# Fitting a nanobody to a PemK/MazF-like toxin

This site sets acidic and basic side chains close beside aromatic and aliphatic ones. A binder must cover the oily patches without stranding a charge away from water or a partner. The target is a PemK-like, MazF-like toxin of a type II toxin-antitoxin system from Haloferacales, and the binder is a nanobody. All structures and outcomes here are computed, and none has been confirmed by experiment.

Target: MLLEQGAIIWAVDPFKDNGEGRPWLVIGNSEAPFHGEQYICLALTSKTYHDEALPLREDDYDDAPLSMQSHIMPWSVATIERKDIERYVTAVGRHPLEKALERLGRYIDIDD

Starting nanobody: EVQLVESGGGLVQAGGSLRLSCVASGITLSLSANAWYRQPPGNERDWVATIGRKRIVYADSVKGRFTVSRDNAKNTLYLQMNSLEPEDTATYYCWDEKARIWGQGTLVTVSS

In silico complex, binder last:
């Protein structure tokens, strides 16, 4: 199973001890080391969480939309291992992916 | 009442083929992503494939041997299983992402 950039997957949340899954947006590209076995991802949330979360509109999906209003959390980065992925769920198009990467880039630029 | 009903399971020799069906009532499959899962005897449920509006994604263990399709007019999800192996023995379930429900399952037994 080789996931495309922009895929939304259901996978274990490495920051929770209970083994619960959540949706993740694949942002890593094919040049990343271990691509296909590990994926660089941003978490999604259905809760109103923070002004910096990016809402996904119906037009943002490049496959079936999620049933709940969802937001990308561009600060919530994790490397997700293939073995922890339960399933492919859907995908986003180019625009929401670009916006998420631009926002993440602002957070990880070198401080002056 | 929302219901998913699988059928088409049975005994088959290794190398054989089976076609499973999942008929939905009370929901419209095409408005969601749908999936097939399987649970081998004494083991946990495993994801097999997801079909959305634009994409179909398969687990590595079945890619090239299994084909998912959906007949929207009949509100029915299909799994065509070819080149069956003894390790494909499992109860097969369909799943709807929007309704978050399982069917009752249909048993597939592959003899060597």
């Amino acid at each position: 199973m080789l996931l495309e950039q922009g895929a939304i997957i259901w996978a274990v949340d490495p920051f929770k001890d209970n083994g619960e899954g959540r949706p993740w947006l694949v942002i890593g590209n094919s040049e990343a080391p271990f691509h296909g076995e590990q994926y660089i991802c941003l978490a999604l949330t259905s809760k109103t969480y923070h002004d910096e979360a990016l809402p996904l509109r119906e037009d943002d999906y490049d496959d079936a939309p999620l049933s709940m209003q969802s937001h990308i959390m561009p600060w919530s980065v994790a490397t997700i291992e293939r073995k922890d992925i339960e399933r492919y769920v859907t995908a986003v198009g180019r625009h929401p992916l670009e916006k998420a990467l631009e926002r993440l880039g602002r957070y990880i630029d070198i401080d002056d | 009442e929302v219901q998913l009903v699988e059928s088409g399971g049975g005994l088959v020799q290794a190398g054989g083929s089976l076609r499973l069906s999942c008929v939905a009532s009370g929901i419209t499959l095409s408005l969601s992503a749908n999936a097939w899962y399987r649970q081998p005897p004494g083991n946990e449920r495993d994801w097999v494939a997801t079909i959305g509006r634009k994409r179909i994604v398969y687990a590595d263990s079945v890619k090239g041997r299994f084909t998912v399709s959906r007949d929207n007019a009949k509100n029915t999800l299909y799994l065509q299983m070819n080149s069956l192996e003894p390790e494909d023995t499992a109860t097969y379930y369909c799943w709807d992402e929007k309704a978050r429900i399982w069917g009752q399952g249909t048993l597939v037994t592959v003899s060597s």

Numbering is sequential along each chain, with no antibody scheme. Every swap is made in the binder, and each variant is compared with the parent sequence, the best design so far.

## 1. Gly52→Asp

What happens to binding when the binder carries Gly52→Asp in CDR2?

Prediction: Binding probably deteriorates sharply. Gly52 only grazes the target's Asp63, and the variant cannot be placed reliably on the target. Aspartate may be too bulky here, and its charge may repel that acidic neighbour.

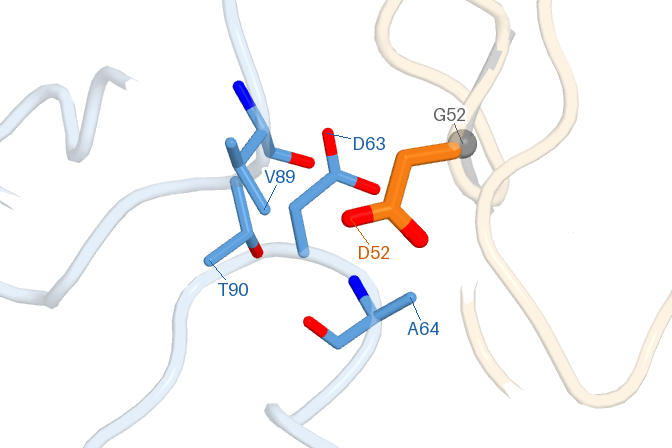
Gly52→Asp laid onto the parent's pose near target Asp63 and Ala64, with the old residue gray, the new orange and the target's residues blue. In every panel, a dashed line is a polar contact in that particular model; only those that persist from model to model count as bonds in the text.

## 2. Arg53→Gly

Is binding worse or better with Arg53→Gly in CDR2?

Prediction: Worse. Glycine keeps the binder's backbone hydrogen bond to target Asp63, but loses arginine's bond to that residue's backbone and its contact with target Ala64. A new contact between binder Glu97 and target Val89 apparently does not compensate.

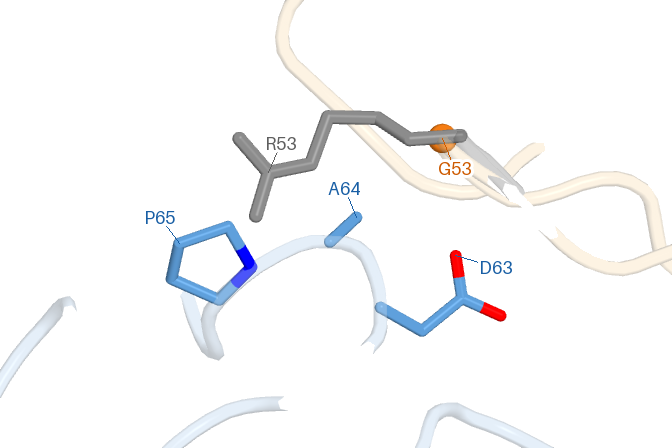
Arg53→Gly beside target Asp63, Ala64 and Pro65.

## 3. Val57→Glu

Does Val57→Glu in CDR2 reduce affinity?

Prediction: Yes, affinity seems to fall steeply. Valine rests against the target's Tyr88, whereas the variant has no dependable binding position. Putting a carboxylate in this nonpolar contact probably carries a high cost in lost hydration.

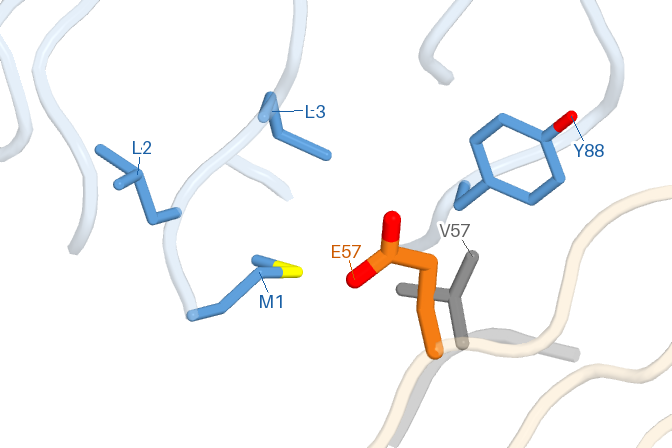
Val57→Glu near target Met1, Leu3 and Tyr88.

## 4. Arg55→Lys

Could you tell me whether Arg55→Lys in CDR2 tends to improve or spoil binding?

Prediction: It tends to spoil it. Arginine forms salt bridges with target Glu4 and Asp62 and hydrogen-bonds to the Asp62 backbone. Lysine keeps the Glu4 bridge and a contact with target Tyr88, and adds a backbone bond to target Asp63, but lets go of Asp62. Its single amino group probably cannot serve as many partners as arginine's broad guanidinium.

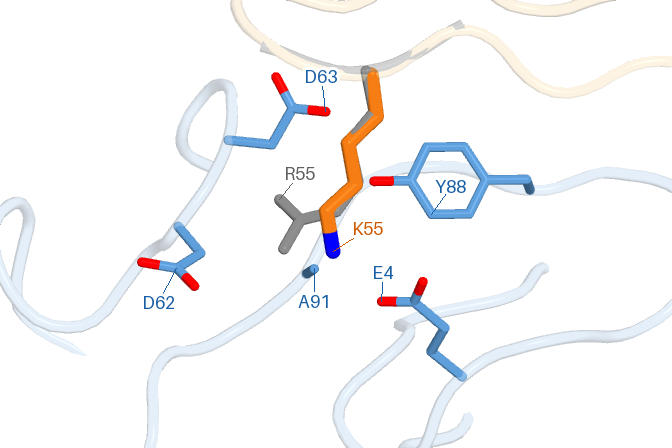
Arg55→Lys among target Glu4, Asp62, Asp63 and Tyr88.

## 5. Arg53→Glu

Claim: the Arg53→Glu variant binds better than the parent sequence. Agree or disagree?

Prediction: Agree, it is expected to bind better. Glutamate loses arginine's bond to the backbone of target Asp63, but keeps the binder's own backbone bond and lies against both Asp63 and target Ala64. Closer packing may help, though the contacts do not explain why an acid does well beside an acid. This variant becomes the parent sequence.

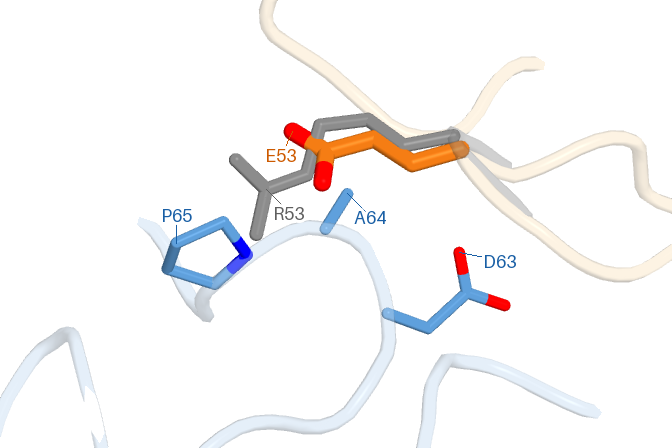
Arg53→Glu beside target Asp63, Ala64 and Pro65.

## 6. Ser32→Lys, Val57→Thr and Arg100→Lys

Is the variant with Ser32→Lys, Val57→Thr and Arg100→Lys worse at binding than its parent?

Prediction: Yes, far worse, and no credible complex emerges. In the parent, CDR1's Ser32 brushes target Ala64, Val57 meets target Tyr88, and CDR3's Arg100 skims target Trp10. Lysine may crowd position 32, or threonine may be too polar at 57, but no single swap can be blamed.

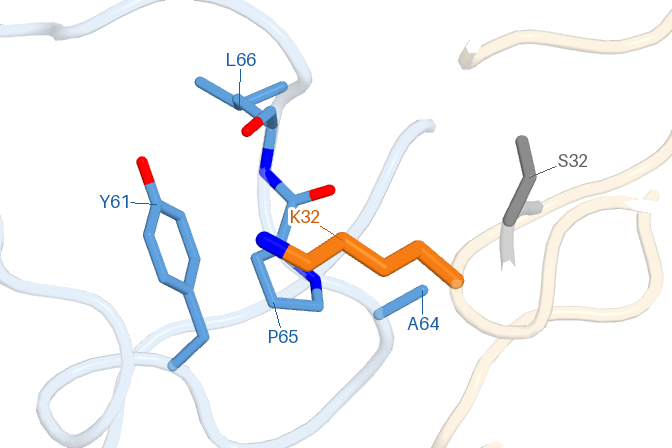
Ser32→Lys laid onto the parent's pose near target Ala64, Pro65 and Leu66.

## 7. Arg55→Tyr

What happens to binding when the binder carries Arg55→Tyr?

Prediction: Binding probably deteriorates. Tyrosine hydrogen-bonds to target Asp62 and lies against it and target Asp63 and Ala91, but both salt bridges go. Elsewhere, binder Tyr37, Glu53 and Lys98 lose contacts with target Arg87, Asp63 and Ser67, respectively, so the cost may be spread across the interface.

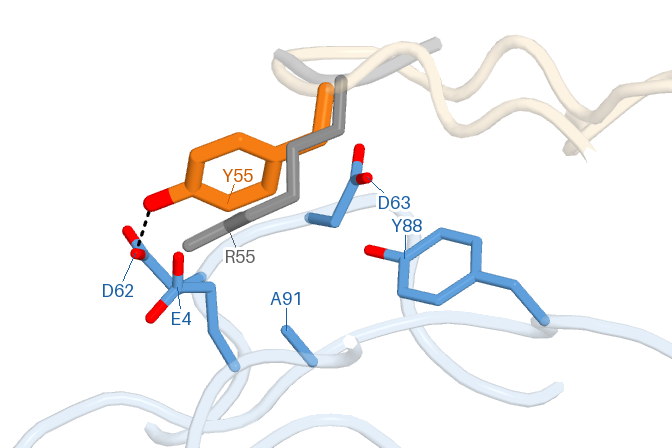
Arg55→Tyr among target Glu4, Asp62, Asp63 and Ala91.

## 8. Trp95→Phe

Is binding worse or better with Trp95→Phe in CDR3?

Prediction: Neither; essentially unchanged. Both rings make only glancing contact with target Arg87, which suggests that the larger one adds little. Binder Trp47 loses contact with target Glu86, and binder Arg55 with target Tyr88, at no evident cost. The parent keeps Trp95.

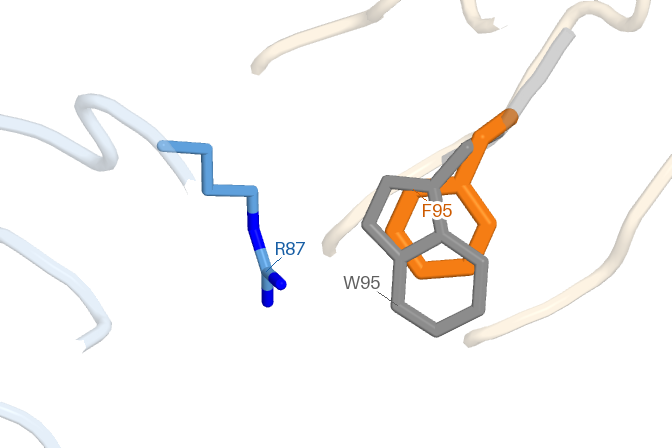
Trp95→Phe near target Arg87.

## 9. Ser32→Asn, Asn34→Gln and Glu53→Tyr

Do Ser32→Asn, Asn34→Gln and Glu53→Tyr together reduce affinity?

Prediction: No, affinity seems to increase. Tyr53 preserves the backbone bond to target Asp63 and the contacts with Asp63 and Ala64, and also reaches target Pro65. In CDR1, residue 32 still just brushes target Ala64, and residue 34 has no lasting target contact in either form. Aromatic rings pair well with proline, but the gain can only be credited to the group. All three swaps enter the parent sequence.

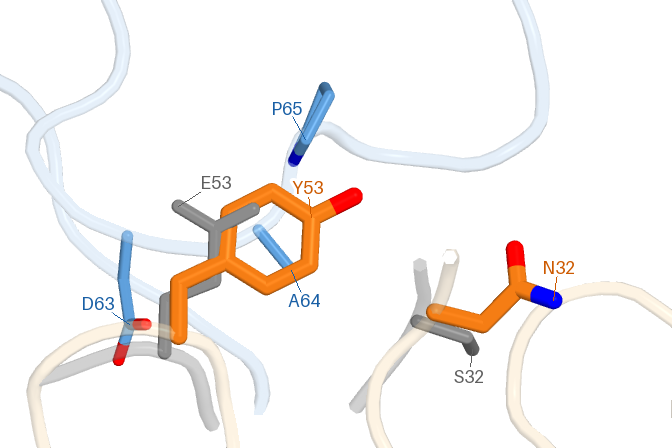
Glu53→Tyr and Ser32→Asn near target Asp63, Ala64 and Pro65.

## 10. Ala33→Met, Tyr53→Glu and Glu97→Ser

Could you tell me whether combining Ala33→Met, Tyr53→Glu and Glu97→Ser improves or spoils binding?

Prediction: It tends to spoil it badly, leaving the binder's placement uncertain. Serine cannot reproduce the salt bridge from CDR3's Glu97 to target Arg87, and methionine adds bulk where CDR1's Ala33 grazes target Ala64. Glu53 is accepted in variant 5, so the other two swaps are likelier culprits, though neither is tested alone.

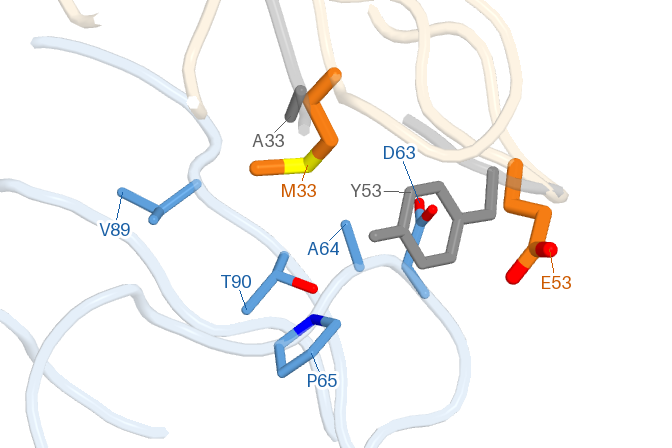
Tyr53→Glu and Ala33→Met near target Asp63, Ala64, Pro65 and Val89.

## 11. Arg55→Tyr

Claim: made in the present parent sequence, Arg55→Tyr gives a better binder. Agree or disagree?

Prediction: Disagree; it is about equal. Tyrosine trades the salt bridges to target Glu4 and Asp62 for a hydrogen bond to Asp62 and packing against it, while still touching target Asp63. The losses elsewhere in variant 7 do not recur, which may explain the different result. A swap's effect can depend on its surroundings. Arg55 stays.

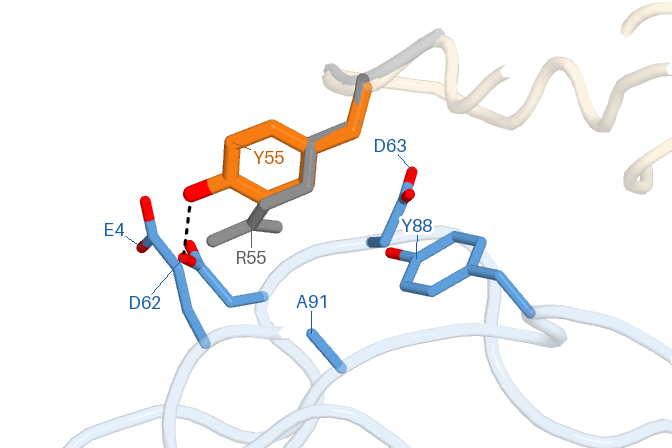
Arg55→Tyr among target Glu4, Asp62 and Asp63.

## 12. Arg55→Lys

Is the Arg55→Lys variant of this parent worse at binding?

Prediction: Yes, worse. As in variant 4, lysine bridges to target Glu4 and makes a backbone bond to target Asp63, but gives up Asp62. Since neutral tyrosine holds that target residue and matches arginine in this parent, engaging Asp62 may matter more than positive charge itself.

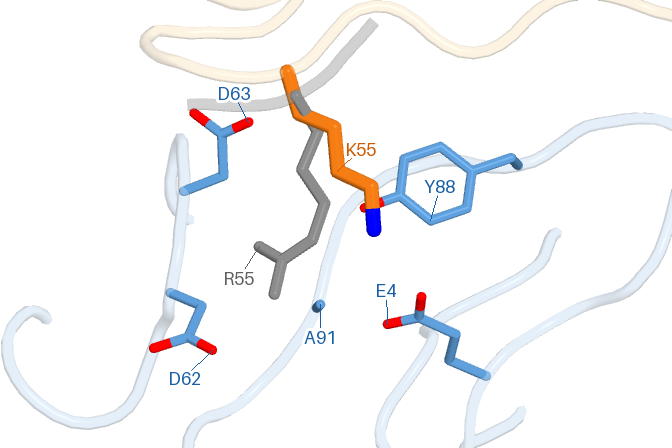
Arg55→Lys among target Glu4, Asp62 and Asp63.

## 13. Tyr53→Leu

What happens to binding when the binder carries Tyr53→Leu?

Prediction: Binding probably stays level. Leucine retains the backbone bond to target Asp63 and the contact with target Ala64, while its packing against Asp63 and Pro65 lapses. The ring's extra reach therefore seems dispensable. The parent keeps Tyr53.

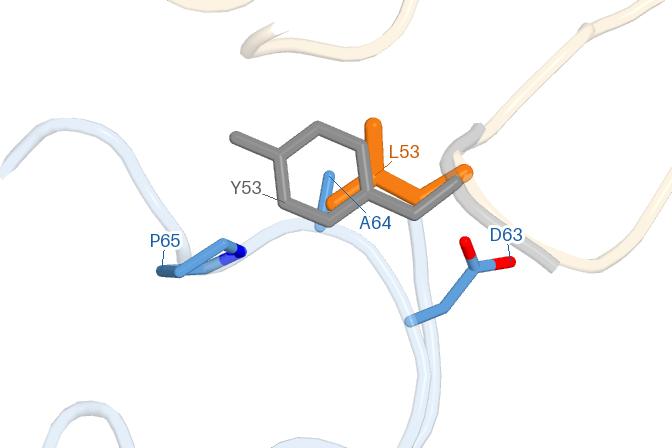
Tyr53→Leu beside target Asp63, Ala64 and Pro65.

## 14. Val57→Phe

Is binding worse or better with Val57→Phe?

Prediction: Worse. Phenylalanine touches target Met1 and Leu3 as well as Tyr88, and binder Asn32 gains a hydrogen bond to the backbone of target Pro65. However, binder Trp47 loses its contact with Tyr88. The larger side chain may disturb the fit around that ring, outweighing the added contacts.

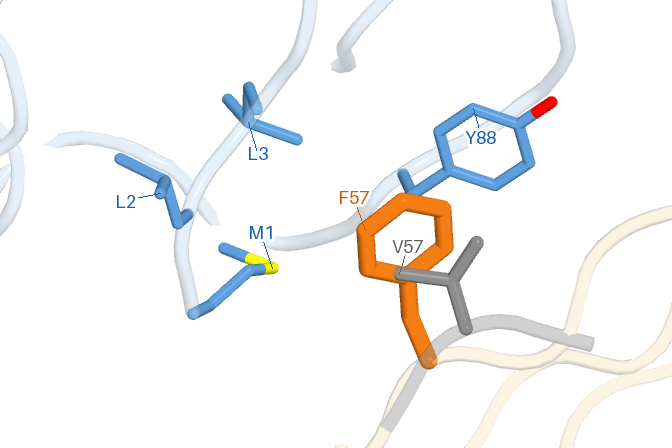
Val57→Phe near target Met1, Leu3 and Tyr88.

## 15. Ser30→Arg, Lys98→Arg and Arg100→Glu

Do Ser30→Arg, Lys98→Arg and Arg100→Glu together reduce affinity?

Prediction: Yes, affinity seems to decrease. In CDR3, Lys98 rests against target Ser67, which Arg98 only skims, and residue 100 shifts its faint contact from target Trp10 to Ser67. Residue 30 in CDR1 has no lasting target contact either way. Looser packing at Ser67 may contribute, but these small differences do not settle the cause.

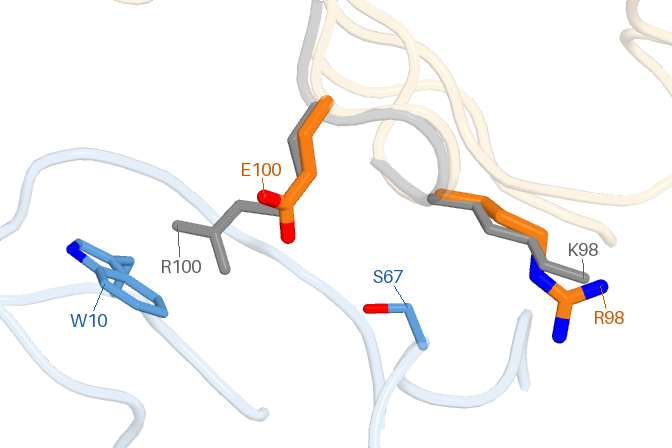
Lys98→Arg and Arg100→Glu near target Trp10 and Ser67.

## 16. Gly52→Asp, Arg55→Ser and Glu97→Tyr

Could you tell me whether combining Gly52→Asp, Arg55→Ser and Glu97→Tyr improves or spoils binding?

Prediction: It tends to spoil it severely, and no trustworthy arrangement is found. The swaps remove the charges that pair binder Arg55 with target Glu4 and Asp62, and binder Glu97 with target Arg87. Yet Gly52→Asp is very damaging by itself in variant 1, so this result says little about the other two.

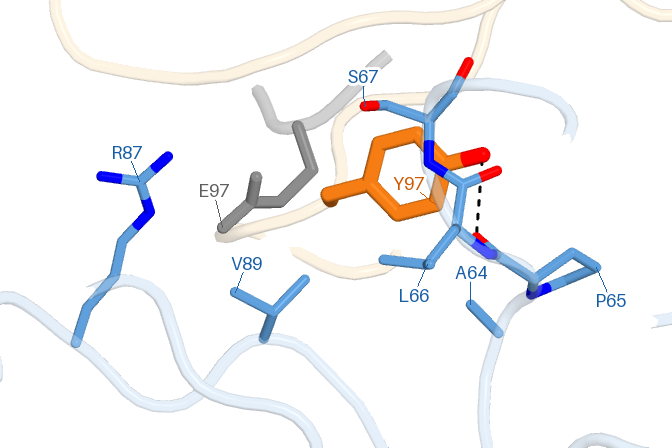
Glu97→Tyr near target Ser67, Arg87 and Val89.

## 17. Tyr53→Asn

Claim: the Tyr53→Asn variant binds better than the parent sequence. Agree or disagree?

Prediction: Disagree; the two are expected to bind about equally. Asparagine keeps the backbone bond to target Asp63, lies against Asp63 and Ala64, and adds a hydrogen bond to the Ala64 backbone. The contact with target Pro65 goes, as does binder Arg55's salt bridge to target Glu4. Gains and losses may cancel, and Tyr53 stays.

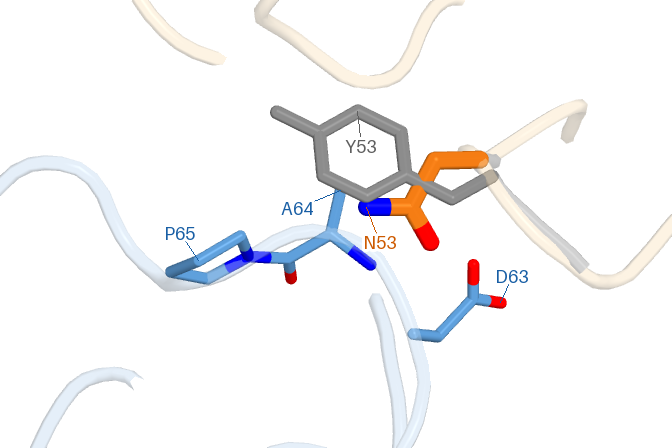
Tyr53→Asn beside target Asp63, Ala64 and Pro65.

## 18. Gly52→Val

Is the Gly52→Val variant worse at binding than its parent?

Prediction: Yes, far worse. Where glycine sits lightly against target Asp63, valine leaves the binder without a convincing placement. Neutral valine and acidic aspartate both fare badly, so charge alone is an unlikely explanation. The position probably lacks room for these side chains, or needs a backbone shape that glycine adopts most easily.

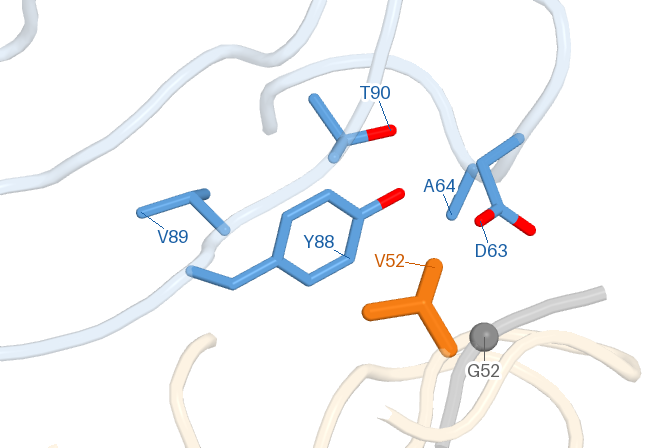
Gly52→Val near target Asp63, Ala64, Tyr88 and Val89.

## What this target wants from a binder

The best design overall is variant 9, which differs from the start by Ser32→Asn, Asn34→Gln and Arg53→Tyr. It is predicted to bind far better than the starting nanobody, although its modelled interface is only moderately certain.

Final nanobody: EVQLVESGGGLVQAGGSLRLSCVASGITLSLNAQAWYRQPPGNERDWVATIGYKRIVYADSVKGRFTVSRDNAKNTLYLQMNSLEPEDTATYYCWDEKARIWGQGTLVTVSS

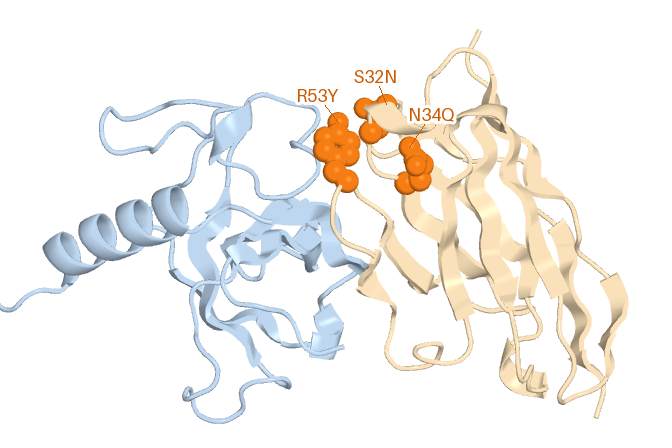
The final complex, with the target pale blue, the binder pale orange and the side chains that differ from the start as orange spheres.

CDR2 and the framework carry most of the modelled interface. Binder residues 53 to 55 run along the target's acidic Asp62 and Asp63, with Lys54 and Arg55 forming salt bridges, while binder Trp47, Thr50 and Val57 gather around target Tyr88. Binder Tyr37 hydrogen-bonds to target Glu86 and Arg87, and binder Asp60 holds target Met1 and Arg82. CDR3 adds Glu97 against target Arg87 and Lys98 against target Ser67. Of these binder positions, only 53, 55 and 57 are tested singly.

The predictions favor glycine at binder position 52 and a compact nonpolar side chain, valine, at 57. At 55 they favor a residue that engages target Asp62: arginine holds up in every parent tried, while tyrosine matches it in only one. Position 53 is permissive, with tyrosine, leucine and asparagine about equal, each keeping the backbone bond to target Asp63 and a contact with Ala64. The predictions disfavor aspartate or valine at 52, glycine at 53, lysine at 55, and either a negative charge or a bulky ring at 57.